# Stepwise substitutions in a nanobody against a Pseudomonas ABM domain-containing protein

The target was an ABM domain-containing protein from Pseudomonas.

Target sequence: MLKLAINTIELQAQMDDDLHMEILSLLNRIKRISPHCVKYNLTPNTSSDGWIIKFTWLDTASMRNHFSSESLQALLTLLVSRCSKLYFEETFSTLE

Starting nanobody, numbered sequentially along the chain: QVQLVESGGGSVQAGGSLRLSCAASGSTSSIKAMAWFRQAPGKGREGVAVISSSTDYADAVKGRFTISQDNAKNTLYLQMNSLKPEDTAMYYCAALNFSFFFGWLILEKTARYWGQGTQVTVSS

Modelled complex:
């Protein structure tokens, strides 16, 4: 049974078109350049300004390597400057 | 939900030592890193030490303070030696659901849980 590594970012921000595009640009860059990144999602959360970013990784090592990356630092720098709440989590999902 | 409760603060003369504790309870399996912050009267809150797979310290406390953790009891410690009046502050325990470190500001802004704080007073 393989377990995929998952990191999530829960945020609250007034999401105008410019911010949404900036976030998507950084998420796409992370997906493109990061080894073994399977996918990402940016979805609305339960509140009107709430959003969830989710990255899925083939293994924990690839996710951990991402945690030292300049691309994550760029994303976090943007989010810290624009968001009123910012929470991060690591977890796992089981295939099948 | 995680609850963090600090203890071990008090008054001590310069050159003395104190050991702070932070007990974590509740849904603690989500915690990936823990940290100590401090806030002196009239000043901003600043990072002191962080522990995850490795440790890091603010320059002002390197060599004097040691962060450690008892994983079996979900307890975080801060051993403070060679205390100075400049160390006088309210000390806060923080818990994070991530294990990265990109500096103290990002760490502070991403911390999920905070304790109520414990006062440390160092007299000259």
């Amino acid at each position: 049974m393989l377990k995929l590594a998952i990191n999530t970012i829960e945020l609250q921000a007034q999401m105008d078109d410019d911010l949404h595009m900036e976030i998507l640009s950084l998420l796409n860059r992370i997906k493109r350049i990061s080894p073994h990144c399977v996918k990402y999602n940016l979805t609305p959360n339960t509140s009107s300004d709430g959003w969830i970013i989710k990255f899925t990784w083939l293994d924990t090592a690839s996710m951990r390597n991402h945690f030292s990356s300049e691309s994550l630092q760029a994303l976090l720098t943007l989010l810290v400057s624009r968001c009123s709440k910012l929470y991060f989590e690591e977890t796992f999902s089981t295939l099948e | 939900q995680v609850q963090l409760v600090e203890s071990g603060g008090g008054s001590v003369q310069a050159g003395g030592s104190l050991r702070l504790s932070c007990a974590a309870s509740g849904s603690t399996s989500s915690i990936k890193a823990m940290a100590w912050f401090r806030q002196a009267p009239g000043k901003g809150r600043e990072g002191v030490a962080v522990i995850s797979s490795s440790t890091d310290y603010a320059d002002a406390v390197k060599g004097r303070f040691t962060i450690s953790q008892d994983n079996a009891k979900n307890t975080l410690y801060l051993q403070m030696n060679s205390l100075k009046p400049e160390d006088t502050a309210m000390y806060y325990c923080a818990a994070l659901n991530f294990s990265f470190f990109f500096g103290w500001l990002i760490l502070e802004k991403t911390a999920r849980y905070w304790g109520q704080g414990t006062q440390v007073t160092v007299s000259s």

All structures and outcomes were computed predictions, and none was confirmed by experiment.

## 1. K32E/R112W

In the starting binder, the first incumbent, Lys32 of CDR1 lay against target Glu90 and Arg112 of CDR3 against target Tyr87. K32E/R112W came out far behind in the prediction and was discarded. The variant could not be placed reliably on the target. Repulsion between the new glutamate and Glu90 was plausible, but the two substitutions were not separated.

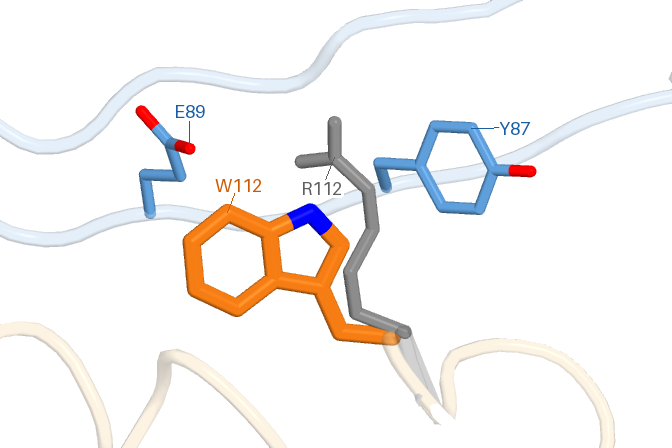
R112W overlaid on the incumbent's pose near target Tyr87 and Glu89, with the old side chain gray, the new one orange and target residues blue. These views use one predicted model apiece and draw its polar contacts as dashes; only those that persist from model to model count as bonds in the text.

## 2. K109R

Binder Lys109, in CDR3, rested on Val80 of a target helix. K109R was predicted to improve binding and became the incumbent. Arginine kept that contact and added hydrogen bonds to the backbone of target Val80 and Cys83. Its guanidinium group, with several donors, probably suited the carbonyls at the helix end.

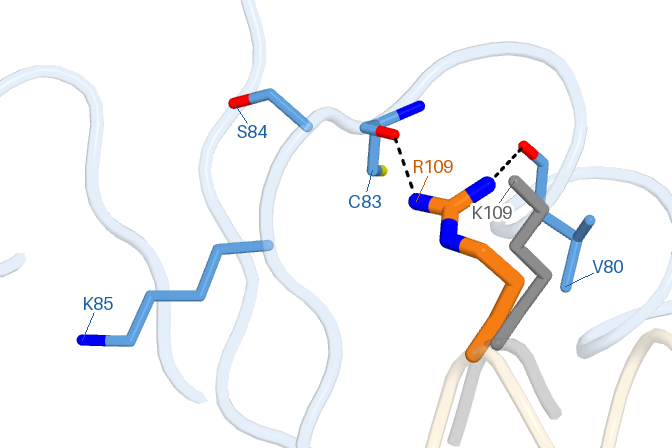
K109R beside target Val80, Cys83, Ser84 and Lys85.

## 3. F100R/T110V

This step replaced two CDR3 residues: Phe100, nestled among target Phe67, Leu72, Leu76 and Phe88, and Thr110, which touched target Leu86. The pair was far inferior by the score and was dropped. No dependable binding mode emerged. A charge in that hydrophobic patch was a likely cause, although the valine may have contributed.

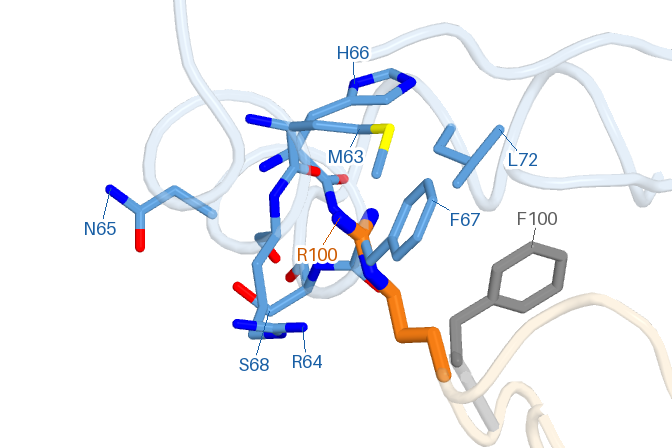
F100R overlaid on the incumbent's pose near target Arg64, Phe67 and Leu72.

## 4. F100D

F100D alone replaced the binder ring lying between target Phe67, Leu72, Leu76 and Phe88. It was predicted to impair binding severely, and the incumbent stood. The complex was again uncertain, probably because burying a carboxylate among nonpolar side chains is costly.

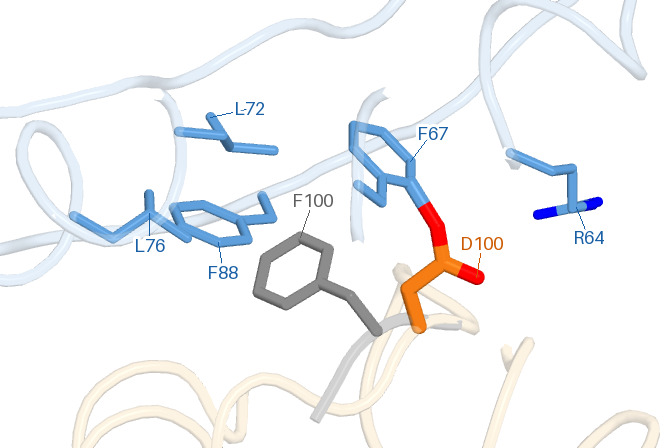
F100D with target Arg64, Phe67, Leu72, Leu76 and Phe88.

## 5. G103N

Gly103 of CDR3 had no persistent contact with the target. G103N came out ahead in the prediction and was carried forward with Arg109. The asparagine only grazed target Gln73, so contacts did not explain the gain. Replacing a flexible glycine may have steadied the loop.

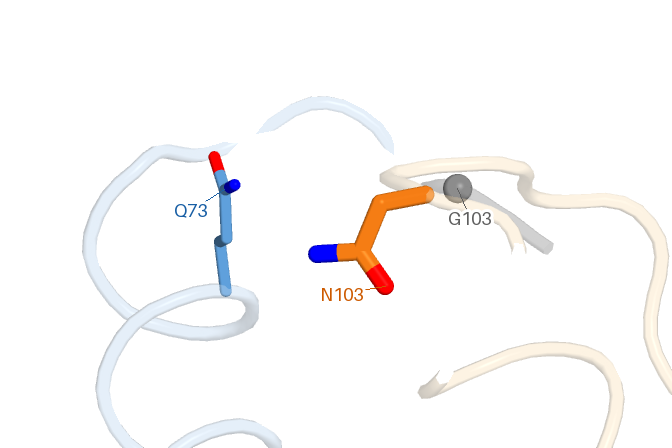
G103N near target Gln73.

## 6. F100L

F100L put a smaller hydrophobic residue in place of binder Phe100, which spanned target Phe67, Leu72, Leu76 and Phe88. By the score it was greatly inferior, and it was not kept. Leucine held the other contacts but missed Leu76. Elsewhere, binder Thr110 gained target Phe88, while binder Lys32 lost target Glu90. In this loop, leucine apparently filled the patch incompletely.

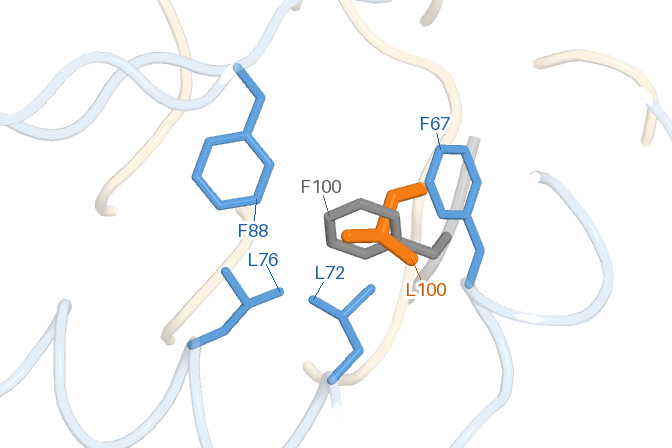
F100L among target Phe67, Leu72, Leu76 and Phe88.

## 7. F100L/L107F

The same substitution in the hydrophobic patch was paired with L107F, at a CDR3 position without lasting target contact. The variant fell far behind in the prediction and was set aside. Binder Leu100 touched only target Phe67, and Phe107 found no steady partner. New contacts from binder Phe98 to target Phe67 and binder Ile106 to target Val80 seemingly could not offset the poorer filling.

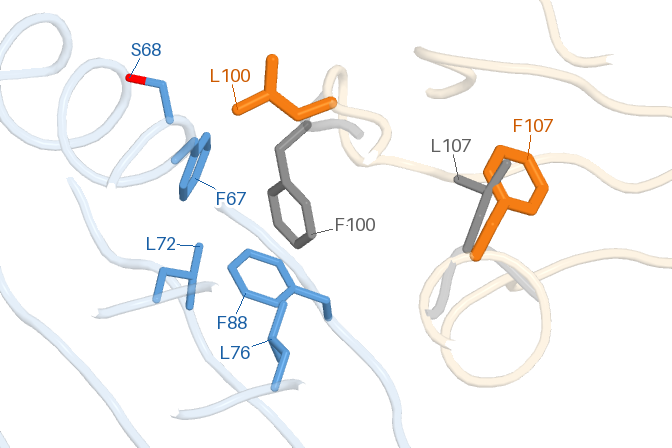
F100L/L107F with target Phe67, Leu72, Leu76 and Phe88.

## 8. R109M

Binder Arg109 touched target Val80 and hydrogen-bonded to the backbone of Val80 and Cys83. R109M was predicted to impair binding, so arginine stayed. Methionine preserved the Val80 contact, but its side chain cannot donate hydrogen bonds, which suggested that those bonds accounted for arginine's advantage.

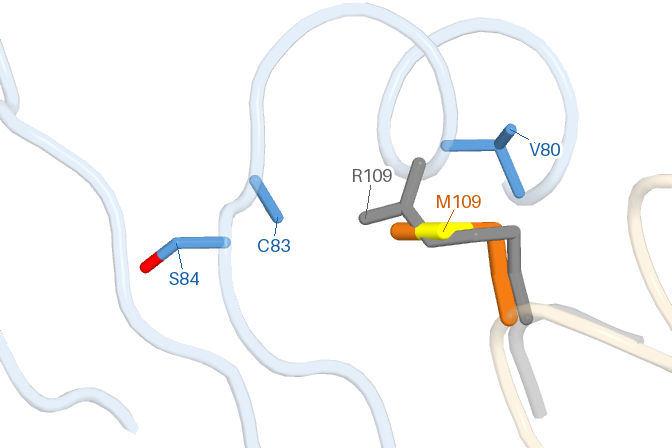
R109M beside target Val80, Cys83 and Ser84.

## 9. S99T/I106N

In the incumbent's CDR3, Ser99 brushed target Arg64, Phe67 and Glu90, and Ile106 leaned on target Leu76. S99T/I106N proved far inferior by the score and was rejected. The prediction gave no trustworthy placement. A polar amide may have been a poor partner for Leu76, or the branched threonine may have disturbed the loop.

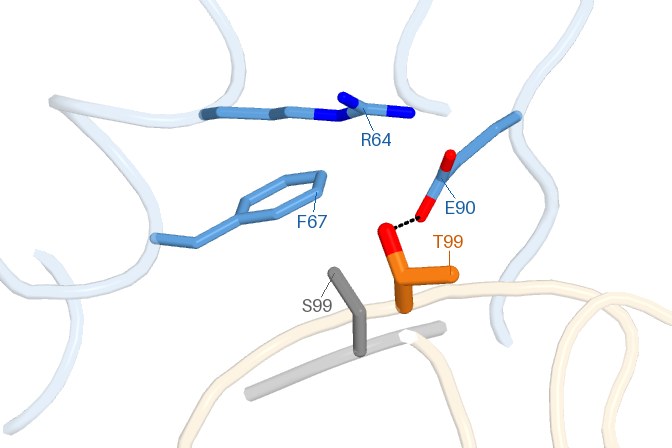
S99T near target Arg64, Phe67 and Glu90.

## 10. F102Y/A111W

Phe102 of CDR3 lay across the target's helical residues Ser68, Leu72, Gln73 and Leu76, while binder Ala111 scarcely reached target Tyr87. F102Y/A111W was predicted to impair binding sharply, leaving the incumbent unchanged. No reliable contacts could be assigned. Either the added hydroxyl or the much bulkier tryptophan could have been hard to accommodate.

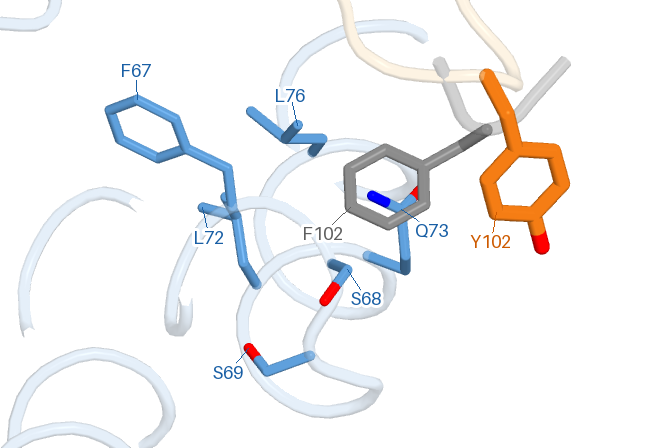
F102Y with target Ser68, Leu72, Gln73 and Leu76.

## 11. F98G/F100L

This step removed two CDR3 rings: Phe98, which touched target Phe88, and Phe100, which touched target Phe67, Leu72, Leu76 and Phe88. The combination was superior by the score and became the incumbent.

Gly98 formed a backbone-to-backbone hydrogen bond with target Phe88, and Leu100 contacted target Phe67, Leu76 and Phe88. Binder Phe102 gained target Phe67, and binder Arg112 formed a salt bridge with target Glu10. Since F100L alone had fared poorly, glycine probably let the loop settle against the target strand and brought leucine within reach of Leu76. F98G was not tested alone.

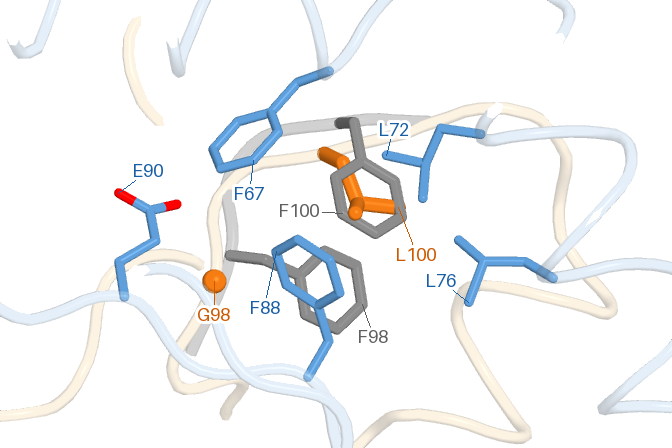
F98G/F100L with target Phe67, Leu72, Leu76, Phe88 and Glu90.

## 12. F102L/R109V

Binder Phe102 now covered target Phe67, Ser68, Ser69, Leu72, Gln73 and Leu76, and binder Arg109 still engaged target Val80 and Cys83. F102L/R109V came out far behind in the prediction and was discarded. Its position on the target was unresolved. Leucine offers less surface than a ring and valine lacks side-chain donors, so both substitutions may have contributed.

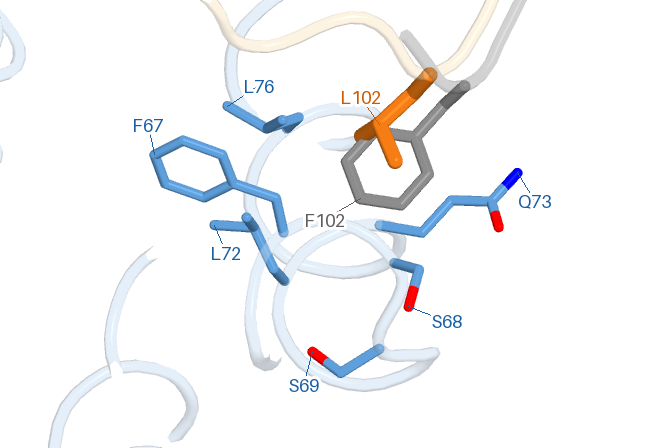
F102L with target Phe67, Ser68, Ser69, Leu72, Gln73 and Leu76.

## 13. L100F/F102Q

Binder Leu100, against target Phe67, Leu76 and Phe88, reverted to phenylalanine, while binder Phe102, spread over the helical surface, became glutamine. A large impairment of binding was predicted, and neither substitution was retained.

Phe100 had the same partners as leucine. Gln102 hydrogen-bonded to the backbone of target Phe67 but otherwise lay only against Gln73 and Leu76. Binder Lys32 and Leu105 lost target Glu90 and Val80, respectively. The hydrogen bond probably could not replace broad aromatic packing, although F102Q was not isolated.

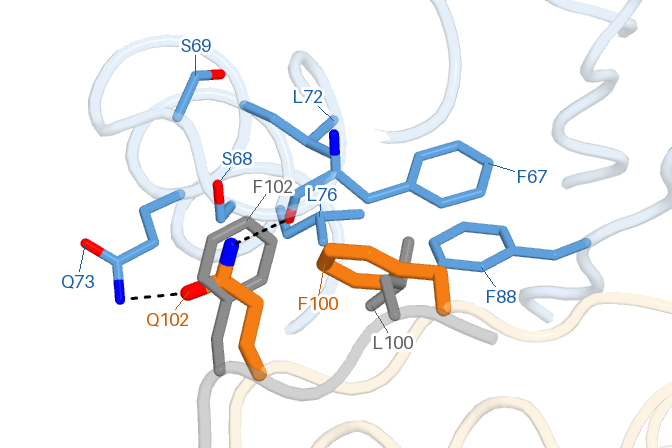
L100F/F102Q with target Phe67, Leu72, Gln73, Leu76 and Phe88.

## 14. R112M

Binder Arg112 paired with target Glu10 and lay along target Tyr87. R112M was far inferior by the score, and arginine was retained. No credible complex was obtained. A long nonpolar chain was apparently insufficient here, perhaps because the guanidinium suited both the aromatic ring and the nearby negative charge.

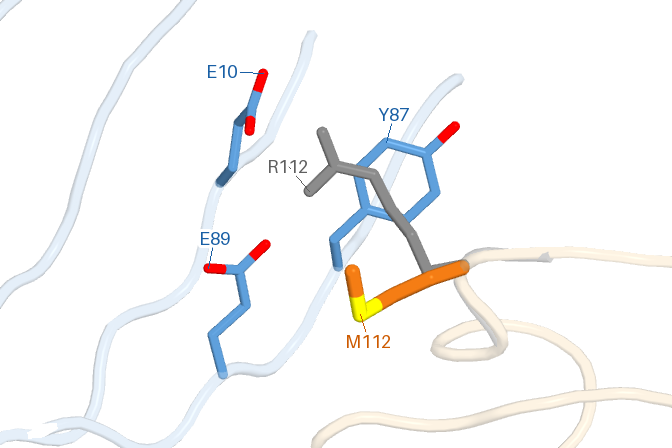
R112M overlaid on the incumbent's pose near target Glu10, Tyr87 and Glu89.

## 15. R109T/R112Y

Two binder arginines were replaced: Arg109, bonded to the backbone of target Val80 and Cys83, and Arg112, which met target Glu10 and Tyr87. The prediction put the variant far behind, and the incumbent remained. Its docking was uncertain. The neutral hydroxyl side chains probably could not reproduce the arginines' interactions, though the share of each was unknown.

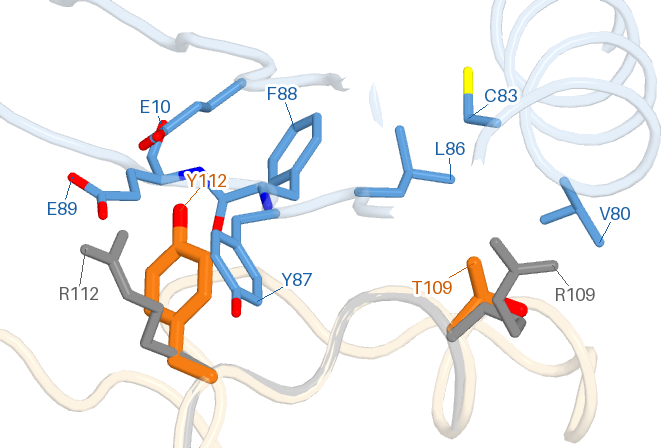
R109T/R112Y overlaid on the incumbent's pose near target Glu10, Val80, Cys83 and Tyr87.

## 16. L107F/T110L

Binder Leu107 had no stable target contact, whereas binder Thr110 sat on the target's strand residues Leu86 and Phe88. L107F/T110L was predicted to improve binding and was adopted.

Leu110 kept both partners and extended to target Leu76, which binder Leu100 no longer touched. Phe107 made no steady contact. The larger nonpolar side chain at 110, bridging strand and helix, was the likelier source of the gain, but an indirect effect of Phe107 could not be excluded.

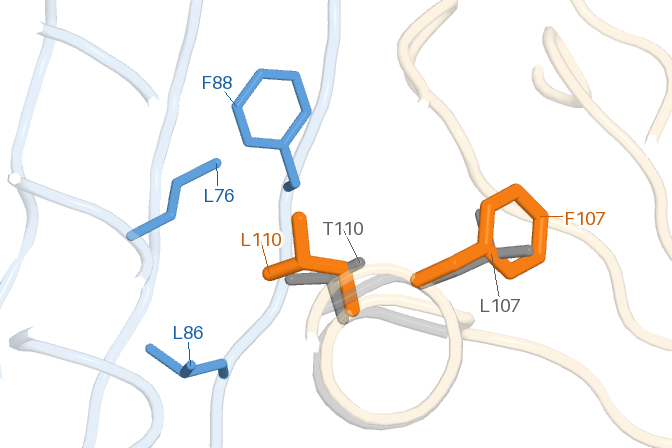
L107F/T110L with target Leu76, Leu86 and Phe88.

## Final design and target preferences

The best design carried F98G/F100L/G103N/L107F/K109R/T110L. It came out far ahead of the starting nanobody in the prediction, with a confidently modelled interface.

Final sequence: QVQLVESGGGSVQAGGSLRLSCAASGSTSSIKAMAWFRQAPGKGREGVAVISSSTDYADAVKGRFTISQDNAKNTLYLQMNSLKPEDTAMYYCAALNGSLFFNWLIFERLARYWGQGTQVTVSS

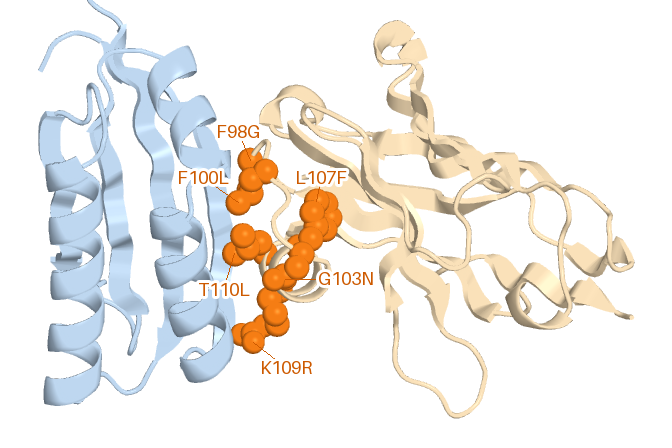
The final complex, with the target pale blue, the binder pale orange and side chains that differ from the start as orange spheres.

The predictions favored a CDR3 that covered the hydrophobic surface between the target's helices and strand. Binder Leu100, Phe102, Leu105, Ile106 and Leu110 together engaged target Phe67, Leu72, Leu76, Val80, Leu86 and Phe88. Position 100 called for a nonpolar side chain, with leucine favored only alongside Gly98. Every replacement of Phe102 fell far behind, though always with a second substitution. Asparagine was preferred to glycine at 103 despite minimal contact.

Around this core, the predictions favored arginine at binder position 109, bonding to the backbone of target Val80 and Cys83, and at 112, against target Tyr87. Binder Lys32, Asn97 and Ser99 met target Glu90, although Lys32 also lay near the like-charged target Arg64. The salt bridge and backbone hydrogen bond gained in step 11 were not evident in the final interface, so neither was shown to be essential.

On the binder side, the predictions argued against a charge at 100, against leucine there while Phe98 remained, and against neutral replacements for Arg109 or Arg112. Less directly, they also discouraged polar side chains at 102 and 106.